# Side-chain preferences of an antibody against a Microvirga DUF6894 protein

The target is a DUF6894 domain-containing protein from Microvirga, and the sequence used here may represent a single domain of it.

Target sequence: MRCFFHLVSNHDEIIDNAGIEVQDLESAKAQAQTAIEELRAEIGTEAHDWSGWRLEIVCPLGTLLHSVQLTQSIH

The binder is an antibody Fv, numbered sequentially along each chain.

Starting design: VH: QVQLVQSGAEVKKPGSSVKVSCKASGGTDISRVVSWVRQAPGQGLEWMGGIDPDFDITNYAQKFQGRVTITADESTSTAYMELSSLRSEDTAVYYCARPPENGIELEFWGQGTLVTVSS VL: DIQMTQSPSSLSASVGDRVTITCRASQSIYSYLNWYQQKPGKAPKLLIYAASTLQSGVPSRFSGSGSGTDFTLTISSLQPEDFATYYCQQQYHNSGTFGQGTKVEIK

The site consists mainly of strands and loops. VH meets a largely nonpolar surface around target Met1, Cys3, Cys59, Pro60, Leu61 and Leu65, while VL faces a more polar one, where His6, Glu13, Arg54 and Glu56 accompany Val8 and Ile15. Binder residues carry a VH or VL label, and unlabelled residues belong to the target.

All structures and outcomes here are computed, and none has been confirmed by experiment. Each step makes a mutation in the parent sequence, meaning the best design so far, and only improvements are carried forward.

## CDR-H2 and neighbouring CDR-H1

Judged against the starting design, mutating VH phenylalanine 55 to glutamate greatly diminishes predicted binding. The phenylalanine lies against target Met1, Arg2, Cys3, Cys59 and Leu65, whereas the glutamate variant cannot be placed reliably. Its contacts are therefore unknown, but a charged group is probably a poor substitute for an aromatic ring on this mostly hydrophobic patch.

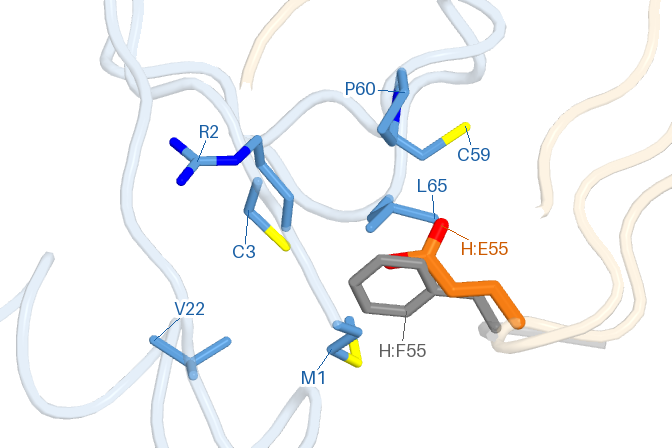
VH phenylalanine 55 (old side chain, gray) to glutamate (new side chain, orange) is shown with target residues in blue, including Met1, Cys3, Cys59 and Leu65. Throughout, dashed lines are the polar contacts of just the one model drawn; the text counts only contacts that most of the models share.

Changing VH phenylalanine 55 to tryptophan makes the Fv bind better in the prediction. The larger ring keeps Met1, Cys3, Cys59 and Leu65, extends to Val22, Asp24 and Leu25, and forms a hydrogen bond with the Arg2 backbone. Wider coverage and the indole's hydrogen-bond donor may both help, and the mutation enters the parent sequence.

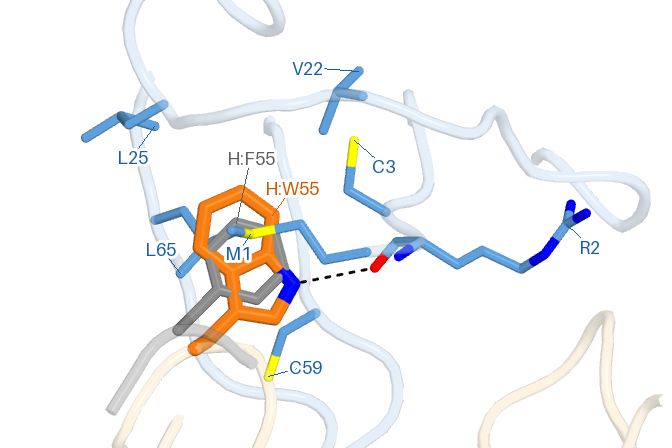
VH phenylalanine 55 to tryptophan is shown with target Met1, Arg2, Val22, Leu25 and Cys59.

With VH valine 33 changed to tyrosine, modelled binding is far weaker than for the parent sequence. Both side chains rest on target Pro60 and Leu61, and VH Trp55 even gains contact with Arg2, so the contacts do not explain the loss. The ring may simply be too bulky here.

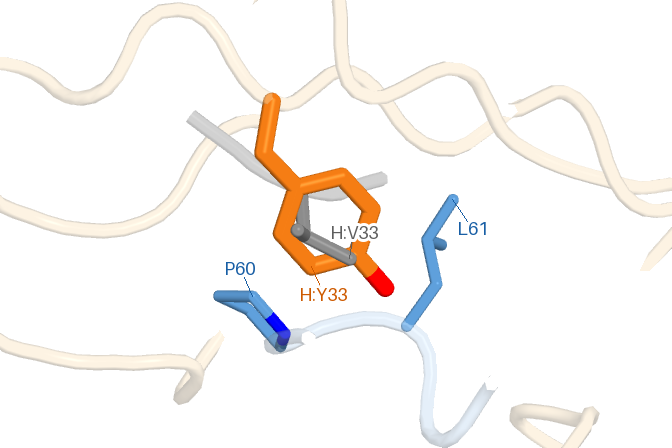
VH valine 33 to tyrosine is shown beside target Pro60 and Leu61.

For VH glycine 50 to serine, the predicted outcome is worse. Glycine only grazes target Leu61, whereas serine sits against it. VH Asn59 loses its own contact with that leucine, and VL Asn94 gains a hydrogen bond to Thr63. Even a small polar addition seems to disturb the fit around this target loop.

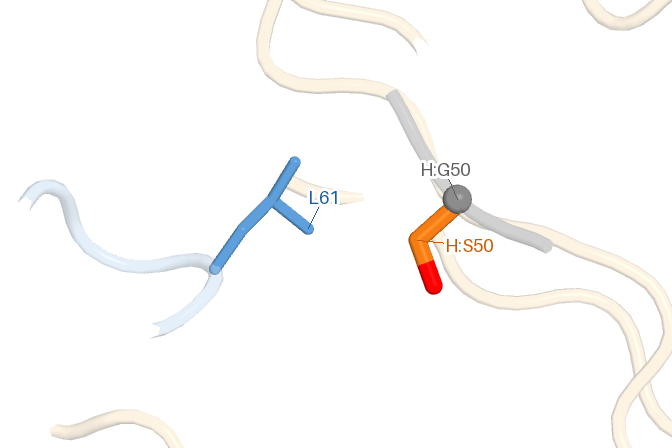
VH glycine 50 to serine is shown beside target Leu61.

## CDR-L1 and the tip of CDR-H2

Swapping VL tyrosine 32 to isoleucine is expected to leave the Fv a stronger binder. In the parent sequence, the tyrosine contacts target His6 and Ile15 and hydrogen-bonds to Glu56, while isoleucine keeps only Ile15. However, hydrogen bonds appear from VL Tyr30 to the Ser9 backbone and from the VL Ser31 backbone to Glu13, and VH Trp55 gains contact with Arg2. A compact hydrophobic residue may let the surrounding loop settle better. VL Ile32 is carried forward.

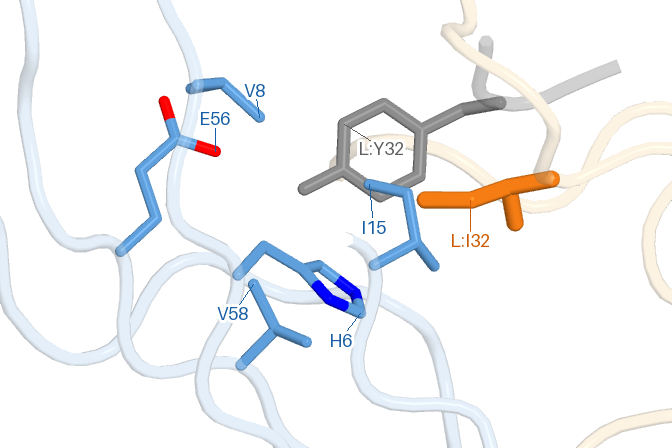
VL tyrosine 32 to isoleucine is shown with target His6, Val8, Ile15 and Glu56.

Against this new parent sequence, returning VH tryptophan 55 to phenylalanine brings little change in predicted binding. Phenylalanine gives up Arg2, Val22 and Asp24 but holds Met1, Cys3, Leu25, Cys59 and Leu65. Aromatic coverage thus appears to be the main requirement, with tryptophan's earlier advantage perhaps depending on the rest of the interface. VH Trp55 stays.

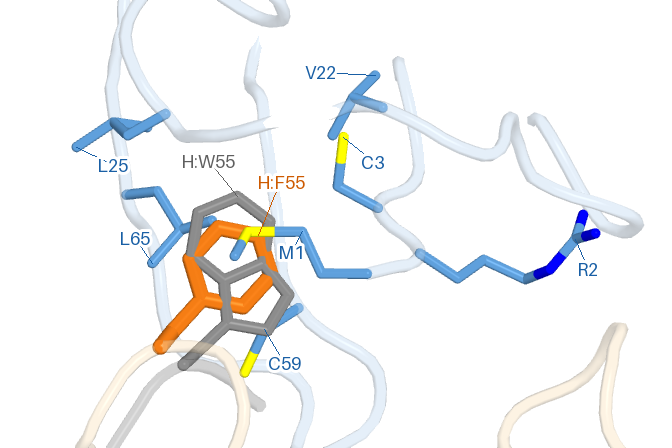
VH tryptophan 55 to phenylalanine is shown with target Met1, Cys3, Leu25, Cys59 and Leu65.

Mutating VL isoleucine 32 to asparagine makes the modelled Fv bind worse. Contact with target Ile15 disappears with nothing persistent in its place, and VL Tyr30 loses its hydrogen bond to the Ser9 backbone. Being smaller than tyrosine is apparently not enough, and the side chain probably also needs to be nonpolar.

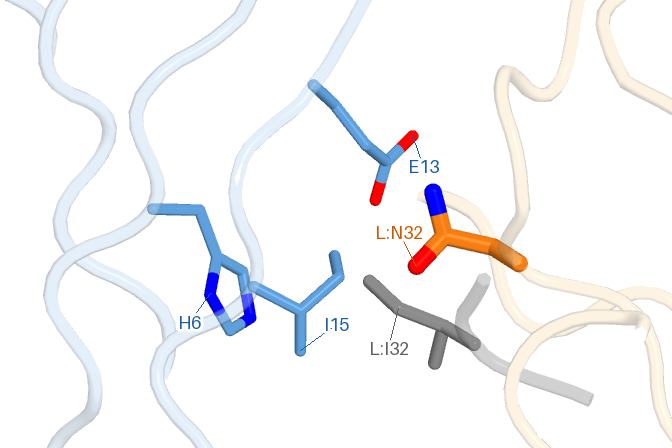
VL isoleucine 32 to asparagine is shown with target His6, Glu13 and Ile15.

With VH aspartate 54 changed to glutamate, computed binding is about the same. Either acid lies against target Met1, although VH Trp55 loses its close fit with Arg2 in the variant. The extra methylene preserves the charge and finds no new partner.

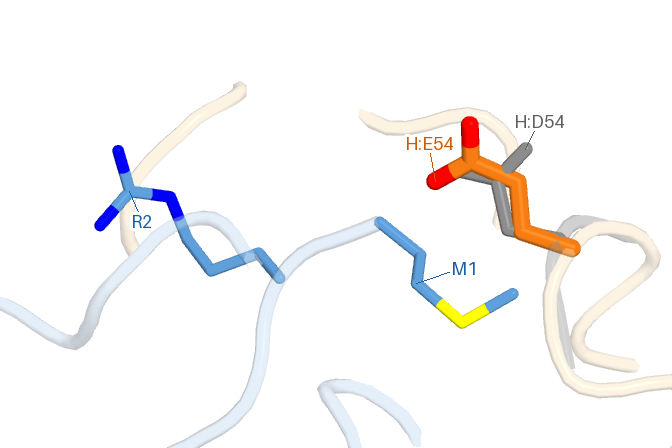
VH aspartate 54 to glutamate is shown beside target Met1 and Arg2.

## The CDR3 loops and the flank of CDR-H2

For VH asparagine 102 to histidine, the prediction is no appreciable difference. Histidine preserves the hydrogen bond to target Arg2 and also leans against that residue, but the bond between the VH Glu101 backbone and Arg2 is lost. Gain and loss plausibly cancel.

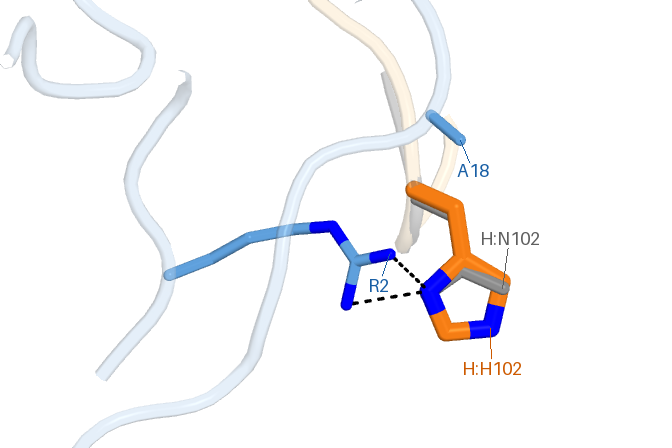
VH asparagine 102 to histidine is shown with target Arg2 and Ala18.

Swapping VL tyrosine 92 to histidine is expected to leave an about equally good binder. Tyrosine hydrogen-bonds to target Arg54 and Glu56, whereas histidine only brushes Glu56 and Gly62. VL Tyr30 and VL Ser31 also lose their bonds to Ser9 and Glu13 respectively, while VH Ile57 gains contact with Cys59. These polar bonds may bring little net benefit, since water can satisfy the same groups.

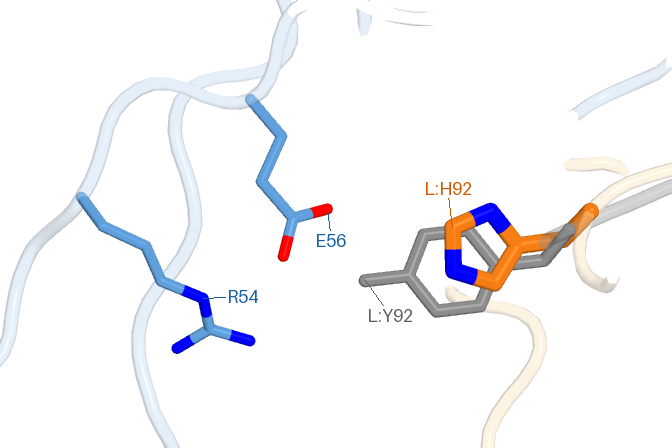
VL tyrosine 92 to histidine is shown beside target Arg54 and Glu56.

Relative to the parent sequence, the step from VH aspartate 52 to leucine diminishes predicted binding. Aspartate makes only glancing contact with target Cys59, Pro60 and Leu61. Leucine presses against Met1 and Cys59, but VH Trp55 loses Cys59 and Arg2, including the backbone hydrogen bond. The leucine appears to compete with its aromatic neighbour for the same surface.

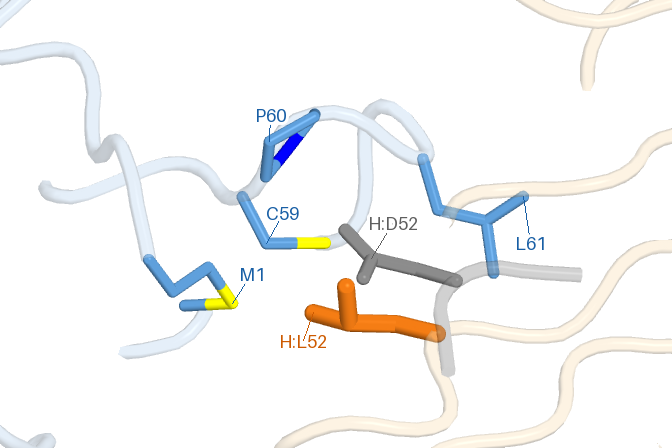
VH aspartate 52 to leucine is shown with target Met1, Cys59, Pro60 and Leu61.

Changing VH glycine 103 to serine makes the Fv bind much as before in the prediction. Both residues merely skim target Phe4 and Pro60, and the VH Glu101 backbone loses its hydrogen bond to Arg2. There seems to be room for a small side chain, but no use for its hydroxyl.

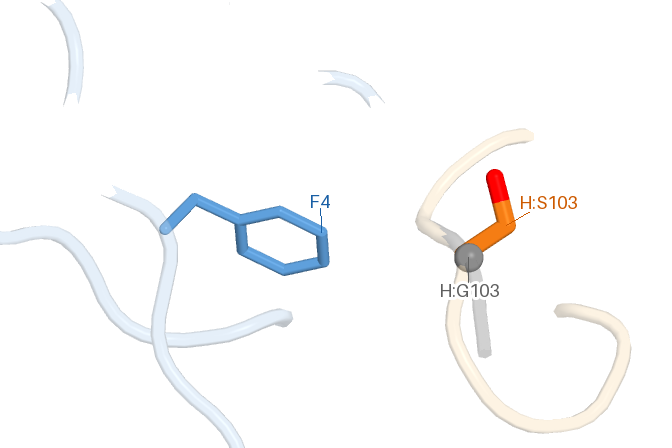
VH glycine 103 to serine is shown beside target Phe4.

With VL tyrosine 92 changed to lysine, modelled binding roughly matches that of the parent sequence. Lysine abandons the bonds to target Arg54 and Glu56 and only grazes Gly62, forming no salt bridge. VL Tyr30 gains a hydrogen bond to Glu56 while losing that to Ser9, and VH Ile57 again picks up Cys59. Such adjustments may compensate for the missing tyrosine.

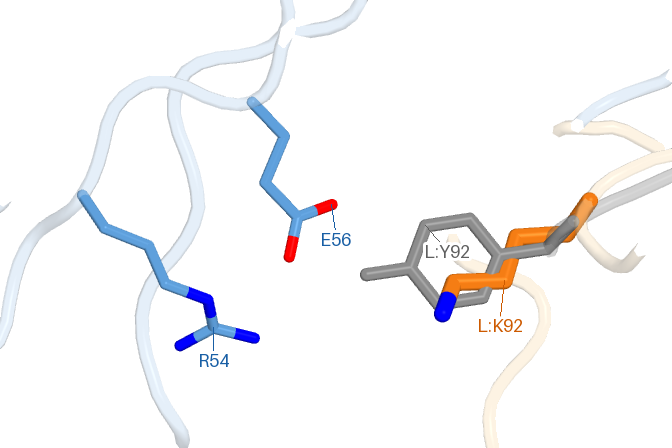
VL tyrosine 92 to lysine is shown beside target Arg54 and Glu56.

For VL asparagine 94 to lysine, the computed result is essentially no difference. A main-chain hydrogen bond with target Gly62 gives way to faint contact with Leu61 and Gly62, suggesting that the interface depends little on this position.

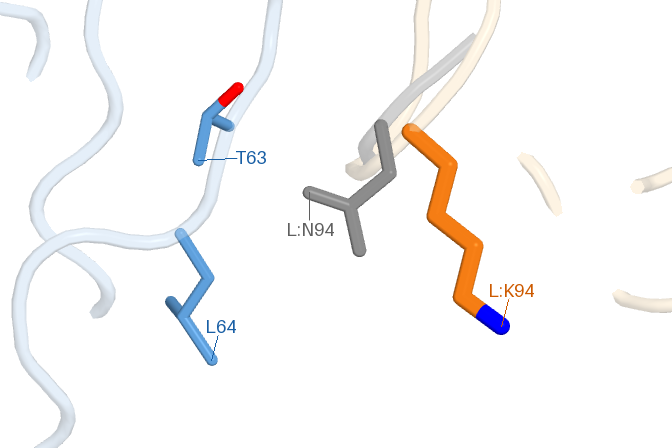
VL asparagine 94 to lysine is shown with target Thr63 and Leu64.

## CDR-L2

Swapping VL alanine 50 to glycine is predicted to leave a comparable binder. The alanine only just reaches target Asn17, and glycine has no lasting contact, so removing the methyl group probably sacrifices very little.

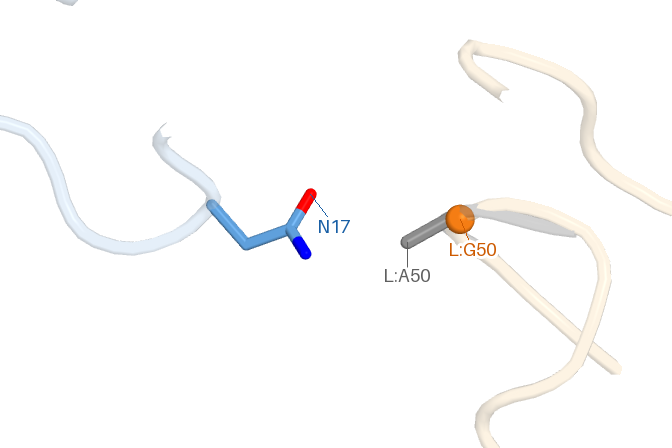
VL alanine 50 to glycine is shown beside target Asn17.

Compared with the parent sequence, mutating VL alanine 50 to asparagine confers no real change in computed binding. The marginal contact with target Asn17 becomes a hydrogen bond, which at the rim of the site may only repay the cost of displacing water.

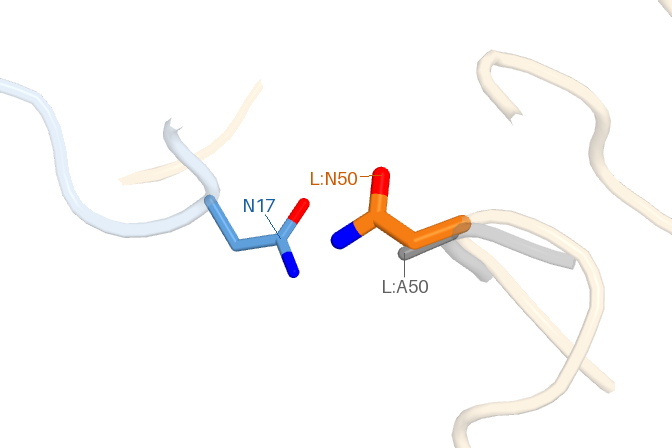
VL alanine 50 to asparagine is shown beside target Asn17.

## VH around target Pro60

Mutating VH aspartate 52 to tryptophan makes the modelled Fv bind far worse. Where aspartate lightly touches the target, the indole lies against Met1, Cys59 and Pro60, while VH Trp55 loses Val22 and Arg2, including the backbone hydrogen bond. As with leucine, added bulk seems to displace this neighbour, and the larger residue carries the larger penalty.

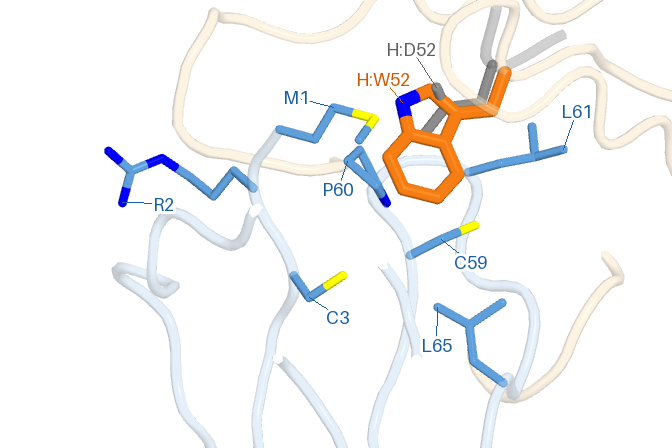
VH aspartate 52 to tryptophan is shown with target Met1, Arg2, Cys59 and Pro60.

With VH isoleucine 104 changed to tryptophan, predicted binding is stronger than for the parent sequence. Isoleucine covers target Phe4 and Pro60, and tryptophan keeps both while spreading to His6, Ile15, Asp16 and Asn17. VL His93 gains a main-chain hydrogen bond with Thr63, although Arg2 loses its close fit with VH Trp55 and its bond to the VH Glu101 backbone. The broad ring probably fills underused space, outweighing those losses, and the mutation is kept.

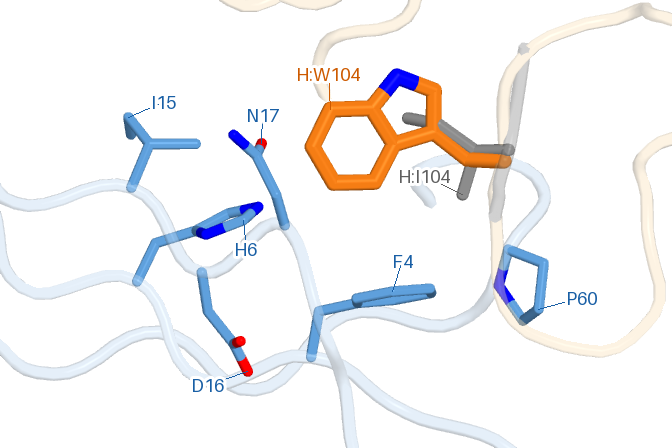
VH isoleucine 104 to tryptophan is shown with target Phe4, His6, Ile15, Asp16, Asn17 and Pro60.

## The interface as a whole

The best design combines VH Trp55, VH Trp104 and VL Ile32. It is predicted to bind far better than the starting design, and its interface is modelled with confidence.

Final design: VH: QVQLVQSGAEVKKPGSSVKVSCKASGGTDISRVVSWVRQAPGQGLEWMGGIDPDWDITNYAQKFQGRVTITADESTSTAYMELSSLRSEDTAVYYCARPPENGWELEFWGQGTLVTVSS VL: DIQMTQSPSSLSASVGDRVTITCRASQSIYSILNWYQQKPGKAPKLLIYAASTLQSGVPSRFSGSGSGTDFTLTISSLQPEDFATYYCQQQYHNSGTFGQGTKVEIK

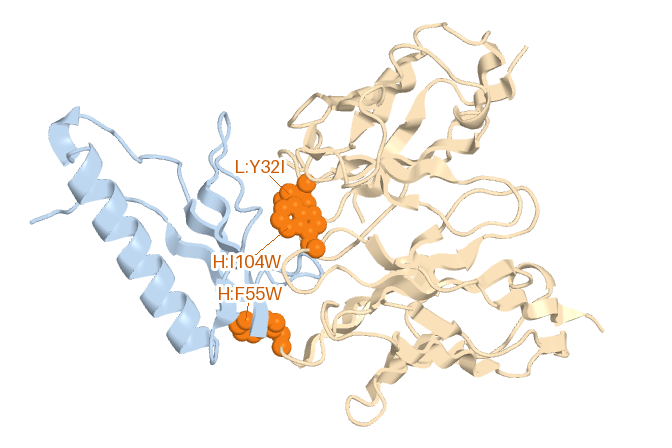
The final complex is shown with the target in pale blue, the binder in pale orange and side chains that differ from the start as orange spheres.

The predictions favor an aromatic residue at VH 55, against target Met1, Cys3, Cys59 and Leu65, with tryptophan matching or bettering phenylalanine. They also favor a broad ring at VH 104, spanning Phe4, His6, Ile15 and Pro60, and a compact hydrophobic residue at VL 32, beside Ile15.

Hydrogen bonds from VH Asn59, VH Asn102, VL Tyr30, VL Ser31, VL Tyr92 and VL His93 complete the interface, although most of these residues are untested. The substitutions tried at VH 54, 102 and 103 and at VL 50, 92 and 94 make little predicted difference, even when hydrogen bonds come or go.

The predictions disfavor a negative charge at VH 55, a small polar residue at VL 32, and added bulk at VH 33, 50 and 52, which face the target loop from Cys59 to Leu61. Larger side chains appear to help where they reach unoccupied surface, and to hurt where they crowd that loop or a neighbour already in contact with it.